Scientist: An arginine stands out on a helix of our target, a bacterial BLUF domain-containing protein. The binder is a nanobody, and numbering runs sequentially along each chain.

Target: MNPVTIIYASSAVTRMTDHQLADILRVSVKNNQRDNITGILVYKEGNFMQVLEGDEDMVGKTHAKILADPRHKGVITLIRKPIKNRVFNTWAMGFKNADKLSIDEKKHCSDFLDRPLTDDKYVKDPSIAIRLLLTFNNSIR

Starting nanobody: EVQLVESGGGLVQAGGSLRLSCVASGIISDKSVTAWYRQPPGNERDWVATIFDGFKMEADSVKGRFTVSRDNAKNTLYLQMNSLEPEDTATYYCWDVKKDIWGQGTLVTVSS

Predicted structure:
């Protein structure tokens, strides 16, 4: 009804294993399919960056659960804006672990590899966060 | 393949206004993410404003004075600059965020 986009960054309380990340993704895909939410999640060196798009009420409820999740801390909302059309609409929750990029992927993502996902630059220039998410969105298979 | 061309720069007195244009050679849609940056003489490029699927963001230094807009029928991004100050003097660039394509820039000089 009233679509919104929310982009945030956060720090995992502890470094995540592959199994922990897979479990987060599995639950997120199931819940987002139910709630007609789409987005992607990027993990790098203990930090997350995520975009969620969907109905304002549903995304707001999901965002509130994310803020309360004890597995991460220091949540910084970079963008919270109404939209007319979704941009990140390919997956209920796409996922990329930026710690495990191939040589080819590193070339395409090099702009982002020398900064933590929680770097203050993304607060000062949100378009860089949008580009990061678009770049990794294209790399998800 | 896609090219961006900025125009509308020039010399203006402090307090004045200018409207910059950025014309794309490809198709611009509401899903396009396009931004304005500026590079003051001898300094790095600074973010100015971004337009993304019906919403807009402006840097704090220009909020309330600059407005970004897009005319999809003309494949053109605009930056309306009001209440210009000498500190706004810079070469202004548009950037297609998704395609990572920059224009060549247009110079804005604000005299005191």
């Amino acid at each position: 009804m009233n679509p919104v986009t929310i982009i945030y960054a956060s720090s995992a309380v502890t470094r995540m294993t592959d199994h922990q990340l897979a479990d987060i993704l599995r639950v997120s895909v199931k819940n987002n399919q139910r709630d007609n939410i789409t987005g992607i999640l990027v993990y790098k060196e203990g930090n997350f960056m995520q975009v969620l798009e969907g109905d304002e009420d549903m995304v707001g409820k999901t965002h509130a659960k994310i803020l309360a999740d004890p597995r991460h801390k220091g949540v910084i909302t970079l963008i919270r804006k109404p939209i007319k059309n979704r941009v990140f609409n390919t997956w209920a929750m796409g996922f990329k672990n930026a710690d495990k990029l191939s040589i080819d992927e590193k070339k395409h993502c090099s702009d982002f590899l020398d900064r933590p996902l929680t770097d203050d630059k993304y607060v000062k220039d949100p378009s860089i966060a949008i580009r990061l998410l678009l770049t990794f969105n294209n790399s998800i298979r | 393949e896609v090219q961006l061309v900025e125009s509308g720069g020039g010399l203006v007195q402090a307090g004045g206004s200018l409207r910059l244009s950025c014309v794309a050679s490809g198709i611009i849609s509401d899903k396009s993410v396009t931004a304005w940056y500026r590079q003051p003489p001898g300094n790095e490029r600074d973010w100015v404003a971004t337009i993304f699927d019906g919403f807009k963001m402006e840097a704090d230094s220009v909020k309330g004075r600059f407005t970004v807009s897009r005319d999809n029928a003309k494949n053109t991004l605009y930056l309306q600059m009001n209440s210009l100050e000498p500190e706004d003097t810079a070469t202004y660039y548009c950037w297609d965020v998704k395609k990572d394509i920059w224009g060549q820039g247009t110079l804005v000089t604000v005299s005191s």

Colleague: That arginine is the target's R131. Every structure and binding effect here is computed, not measured.

Scientist: The first mutant swaps the binder's D to S at position 53, in CDR2, and V to R at position 97, in CDR3. What do the originals touch?

Colleague: D53 hydrogen-bonds to the target's N85 backbone; V97 rests against R131 and bonds to it through its own backbone. The pair is predicted to impair binding. No reliable placement emerges, though arginine beside arginine could be repulsive.

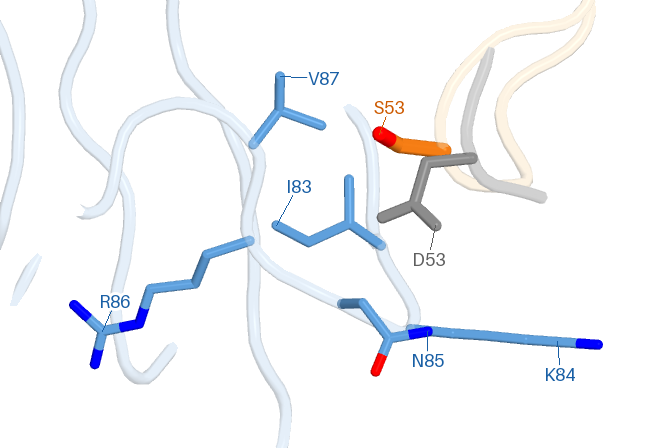
D to S at position 53 near target N85, overlaid on the incumbent's pose, with the old side chain gray, the new orange and target residues blue. The close-ups each come from a single predicted structure, whose polar contacts are dashed; only those that persist from model to model count as bonds in the text.

Scientist: And V to W at position 97 alone, against R131?

Colleague: That is predicted to impair binding. The docking is uncertain; perhaps tryptophan is too bulky there.

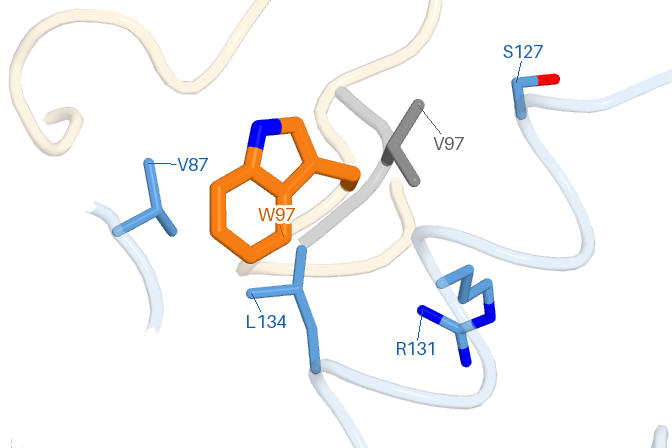
V to W at position 97 near target S127 and R131, overlaid on the incumbent's pose.

Scientist: What about F to D at position 52 with D to Y at position 53?

Colleague: F52 lies against the target's V87 and I130, and D53 holds N85. Binding is predicted to be impaired. There is no dependable pose, but a charge plausibly suits that greasy patch poorly.

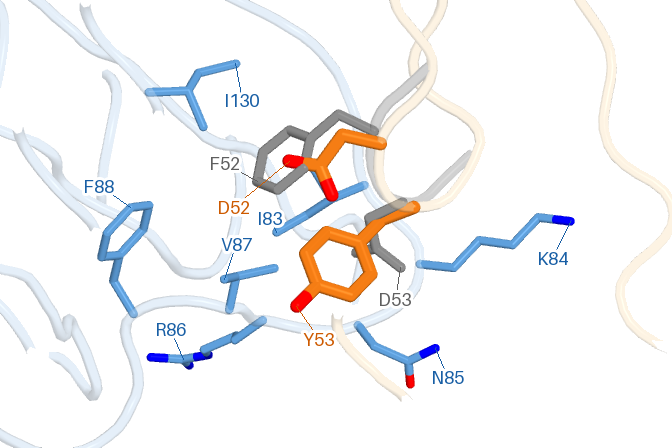
F to D at position 52 and D to Y at position 53 near target N85, V87 and I130, overlaid on the incumbent's pose.

Scientist: D to E at position 100, in CDR3?

Colleague: D100 forms a salt bridge with R131, close to the target's like-charged D111. The swap is predicted to impair binding. With the placement unresolved, I can only infer that reach matters as well as charge.

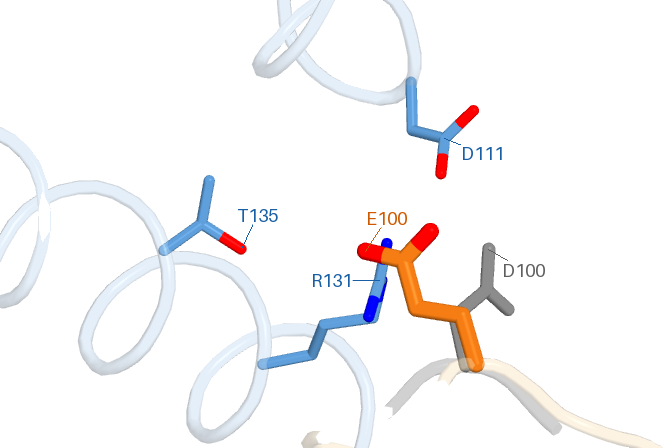
D to E at position 100 near target D111 and R131, overlaid on the incumbent's pose.

Scientist: Now F to D at position 52, D to S at position 53, F to Y at position 55 and W to R at position 95.

Colleague: Besides the contacts of F52 and D53, this involves F55 against the target's K81 and I83, and W95 against R131. Together they are predicted to impair binding. No clear pose results, and no single swap can be blamed.

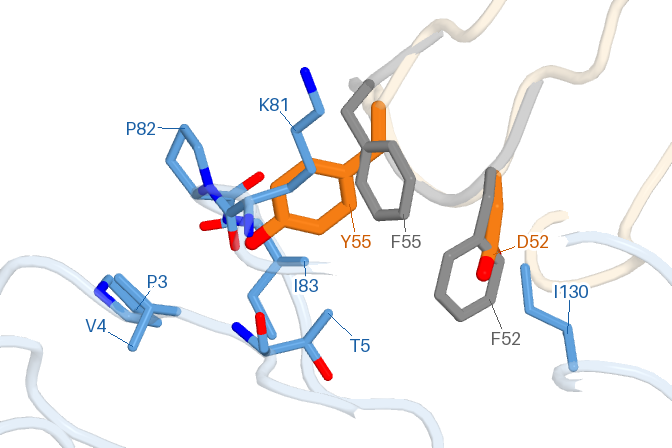
F to D at position 52 and F to Y at position 55 near target K81, I83 and I130, overlaid on the incumbent's pose.

Scientist: D to S at position 30, in CDR1, with F to L at position 55?

Colleague: D30 grazes N85, while F55 covers K81 and I83. This mutant is predicted to impair binding. Its docking is too doubtful to explain why, and the starting design remains the incumbent.

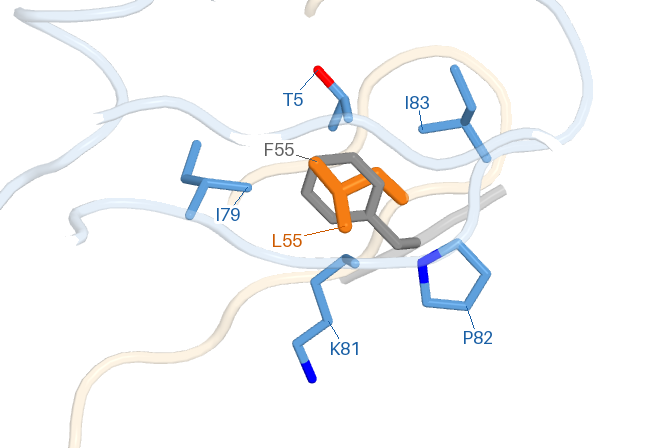
F to L at position 55 near target K81 and I83.

Scientist: S to Y at position 32?

Colleague: S32, in CDR1, has no persistent target contact. The swap is predicted to improve binding greatly and becomes the incumbent. Y32 has none either, but D53 now meets the target's K84, and the binder's K98 backbone bonds to R131. The effect may be indirect, through loop shape.

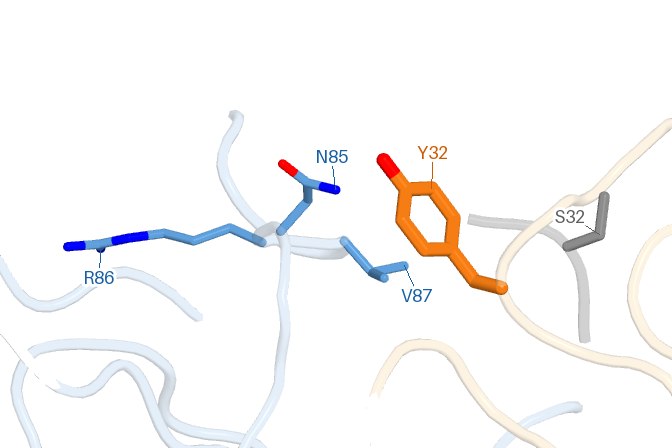
S to Y at position 32, with target N85, R86 and V87.

Scientist: Then D to N at position 53 and G to D at position 54?

Colleague: D53 bonds to the backbone of K84 and N85; G54 only brushes P82, I83 and K84. The pair is predicted to improve binding, so both are kept. N53 retains the N85 bond and touches V87, while D54 nestles against I83 and K84 and bonds to the K84 and N85 backbone. Fuller engagement of this target loop probably helps.

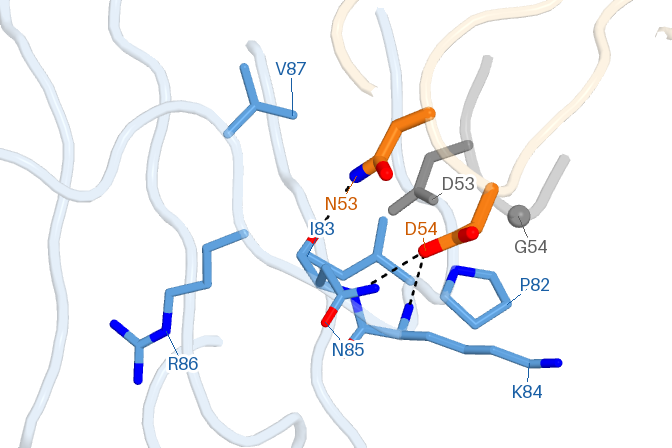
D to N at position 53 and G to D at position 54 near target I83, K84, N85 and V87.

Scientist: What does F to L at position 55 do alone?

Colleague: F55 now spans I79, K81 and I83. Leucine is predicted to impair binding sharply. It misses I79, and K98 loses contact with the target's L134. In this setting, the ring's reach seems useful.

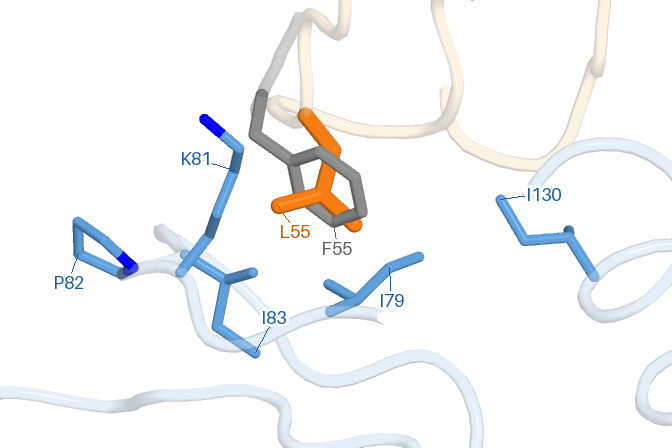
F to L at position 55 near target I79, K81 and I83.

Scientist: V to A at position 33 with K to T at position 98?

Colleague: V33, in CDR1, leans on I130; K98 touches L134 and bonds through its backbone to R131. These are predicted to improve binding, giving a new incumbent. A33 hardly reaches I130, T98 keeps the backbone bond, and F52 gains L134. Smaller side chains may let that ring settle in.

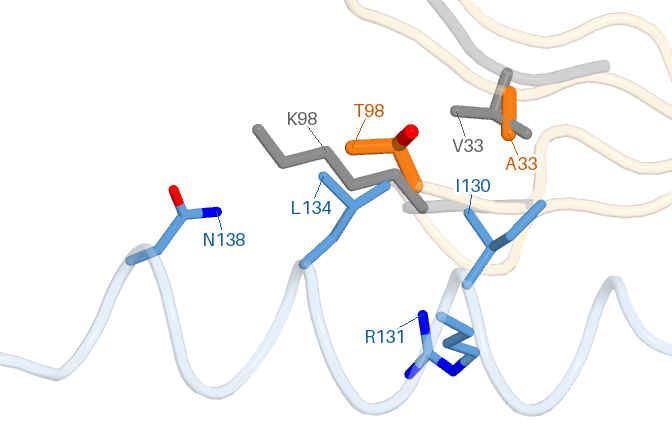
V to A at position 33 and K to T at position 98 near target I130, R131 and L134.

Scientist: N to G at position 53?

Colleague: N53 bonds to the N85 backbone and touches V87. Glycine is predicted to impair binding. It makes no lasting contact, and although V97 gains the target's S127, that apparently cannot compensate.

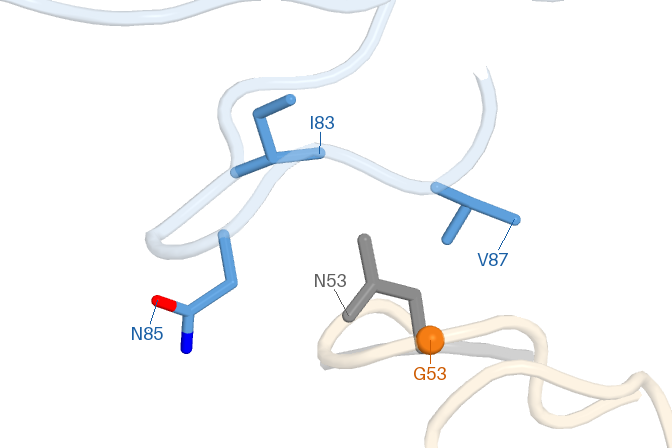
N to G at position 53 near target N85 and V87.

Scientist: F to H at position 55?

Colleague: F55 still spans I79, K81 and I83. Histidine is predicted to impair binding severely. Only K81 stays in contact, suggesting that the more polar ring suits the isoleucines poorly.

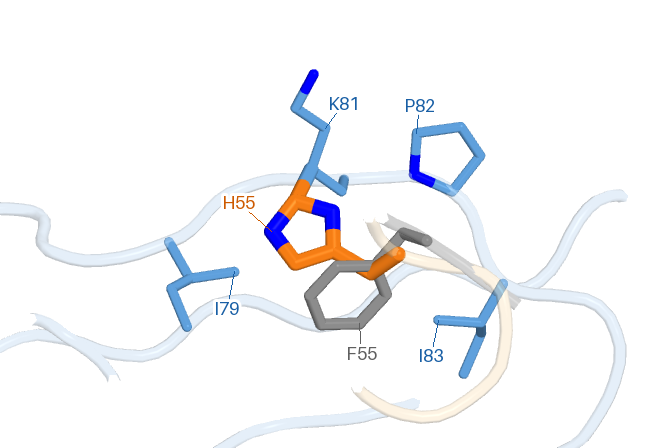
F to H at position 55 near target I79, K81 and I83.

Scientist: Take I to N at position 28, F to L at position 55, M to L at position 57 and V to I at position 97.

Colleague: I28 has no regular target contact, F55 is as before, M57 touches I79 and P126, and V97 holds R131. Binding is predicted to stay about the same, so the incumbent stands. N28 remains uninvolved, L55 trades I79 for T5, L57 adds K81, and I97 adds S127. Those additions may offset the loss of the ring.

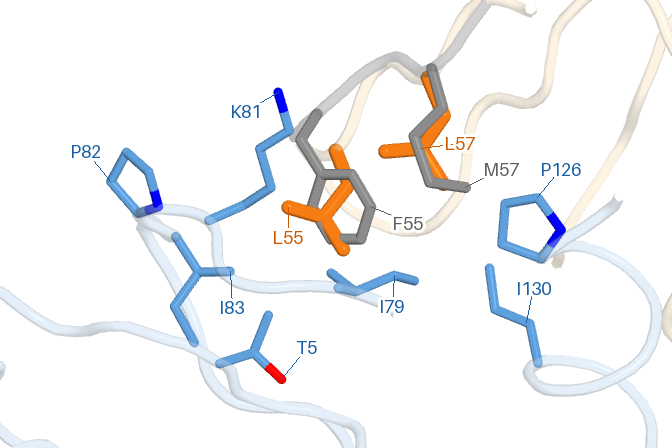
F to L at position 55 and M to L at position 57 near target T5, I79, K81 and P126.

Scientist: V to A at position 97 with K to V at position 99?

Colleague: V97 sits against R131, which K99 only skims. The combination is predicted to impair binding heavily. No trustworthy pose appears; alanine may cover R131 too little, but the swaps aren't separated.

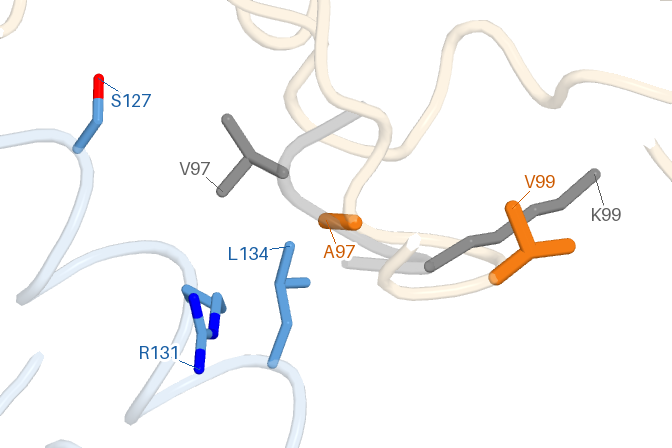
V to A at position 97 and K to V at position 99 near target R131.

Scientist: How about F to Y at position 52, F to L at position 55, V to W at position 97 and D to N at position 100?

Colleague: F52 contacts V87, F88, I130 and L134, F55 covers I79, K81 and I83, and V97 and D100 both engage R131. The set is predicted to impair binding greatly. The placement is unclear, though giving up the salt bridge's charge could contribute.

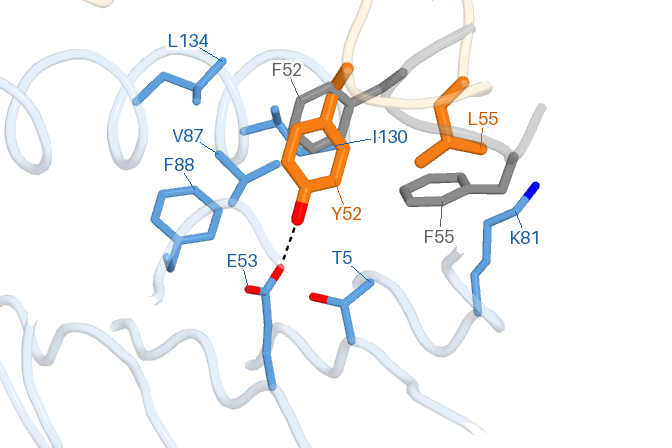
F to Y at position 52 and F to L at position 55 near target K81, V87, F88 and I130.

Scientist: And Y to N at position 32, D to V at position 54, F to A at position 55 and M to L at position 57?

Colleague: Y32 has no steady partner, and D54 touches I83 and K84, bonding to the K84 backbone. F55 spans I79, K81 and I83; M57 meets I79 and P126. This mutant is predicted to improve binding and becomes the incumbent.

N32 stays clear of the target, V54 lies against I83 and K84, A55 touches K81, and L57 covers I79 and K81. N53 exchanges V87 for I83 and a K84 backbone bond, F52 loses L134, and the binder's K56 backbone bonds to K81. CDR2 may sit closer along the target strand, but no swap earns individual credit.

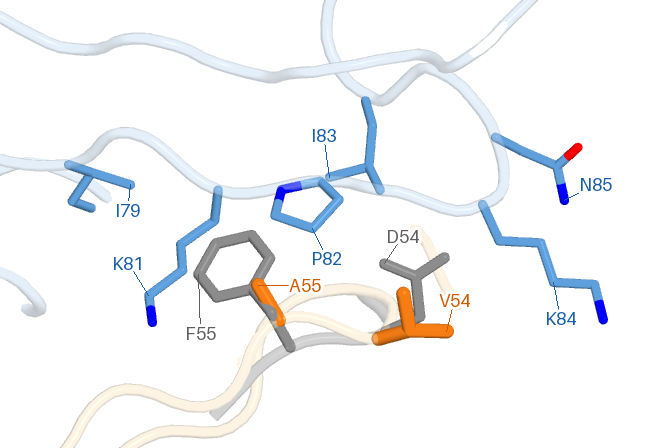
D to V at position 54 and F to A at position 55 near target K81, I83 and K84.

Scientist: Which design is best overall?

Colleague: That one, predicted to bind far better than the start, with a confidently modelled interface. It carries N32, A33, N53, V54, A55, L57 and T98.

Final nanobody: EVQLVESGGGLVQAGGSLRLSCVASGIISDKNATAWYRQPPGNERDWVATIFNVAKLEADSVKGRFTVSRDNAKNTLYLQMNSLEPEDTATYYCWDVTKDIWGQGTLVTVSS

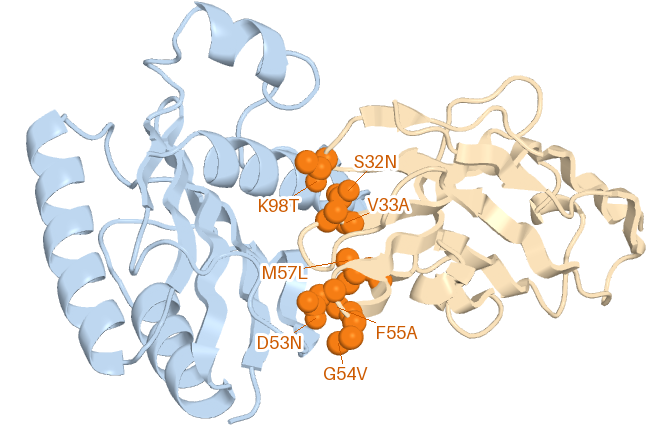
The final complex, with the target pale blue, the binder pale orange and side chains differing from the start as orange spheres.

Scientist: So what does this target want?

Colleague: The predictions favor surrounding its R131 with the binder's W95, a medium-sized hydrophobic residue at 97, aspartate at 100, and backbone bonds from 97 and 98. They favor F52 against the target's V87, F88 and I130, a hydrogen-bonding residue at 53 for the K84 and N85 backbone, and nonpolar side chains at 54, 55 and 57 along I79, K81 and I83. The binder's framework Y37 and W47 hold the target's D125 to S127, untested by any swap.

They disfavor tryptophan at 97, glutamate at 100 and glycine at 53. Replacing F55 alone with leucine or histidine is costly, yet smaller residues there are tolerated alongside other swaps that include L57, so that stretch is best designed as a unit.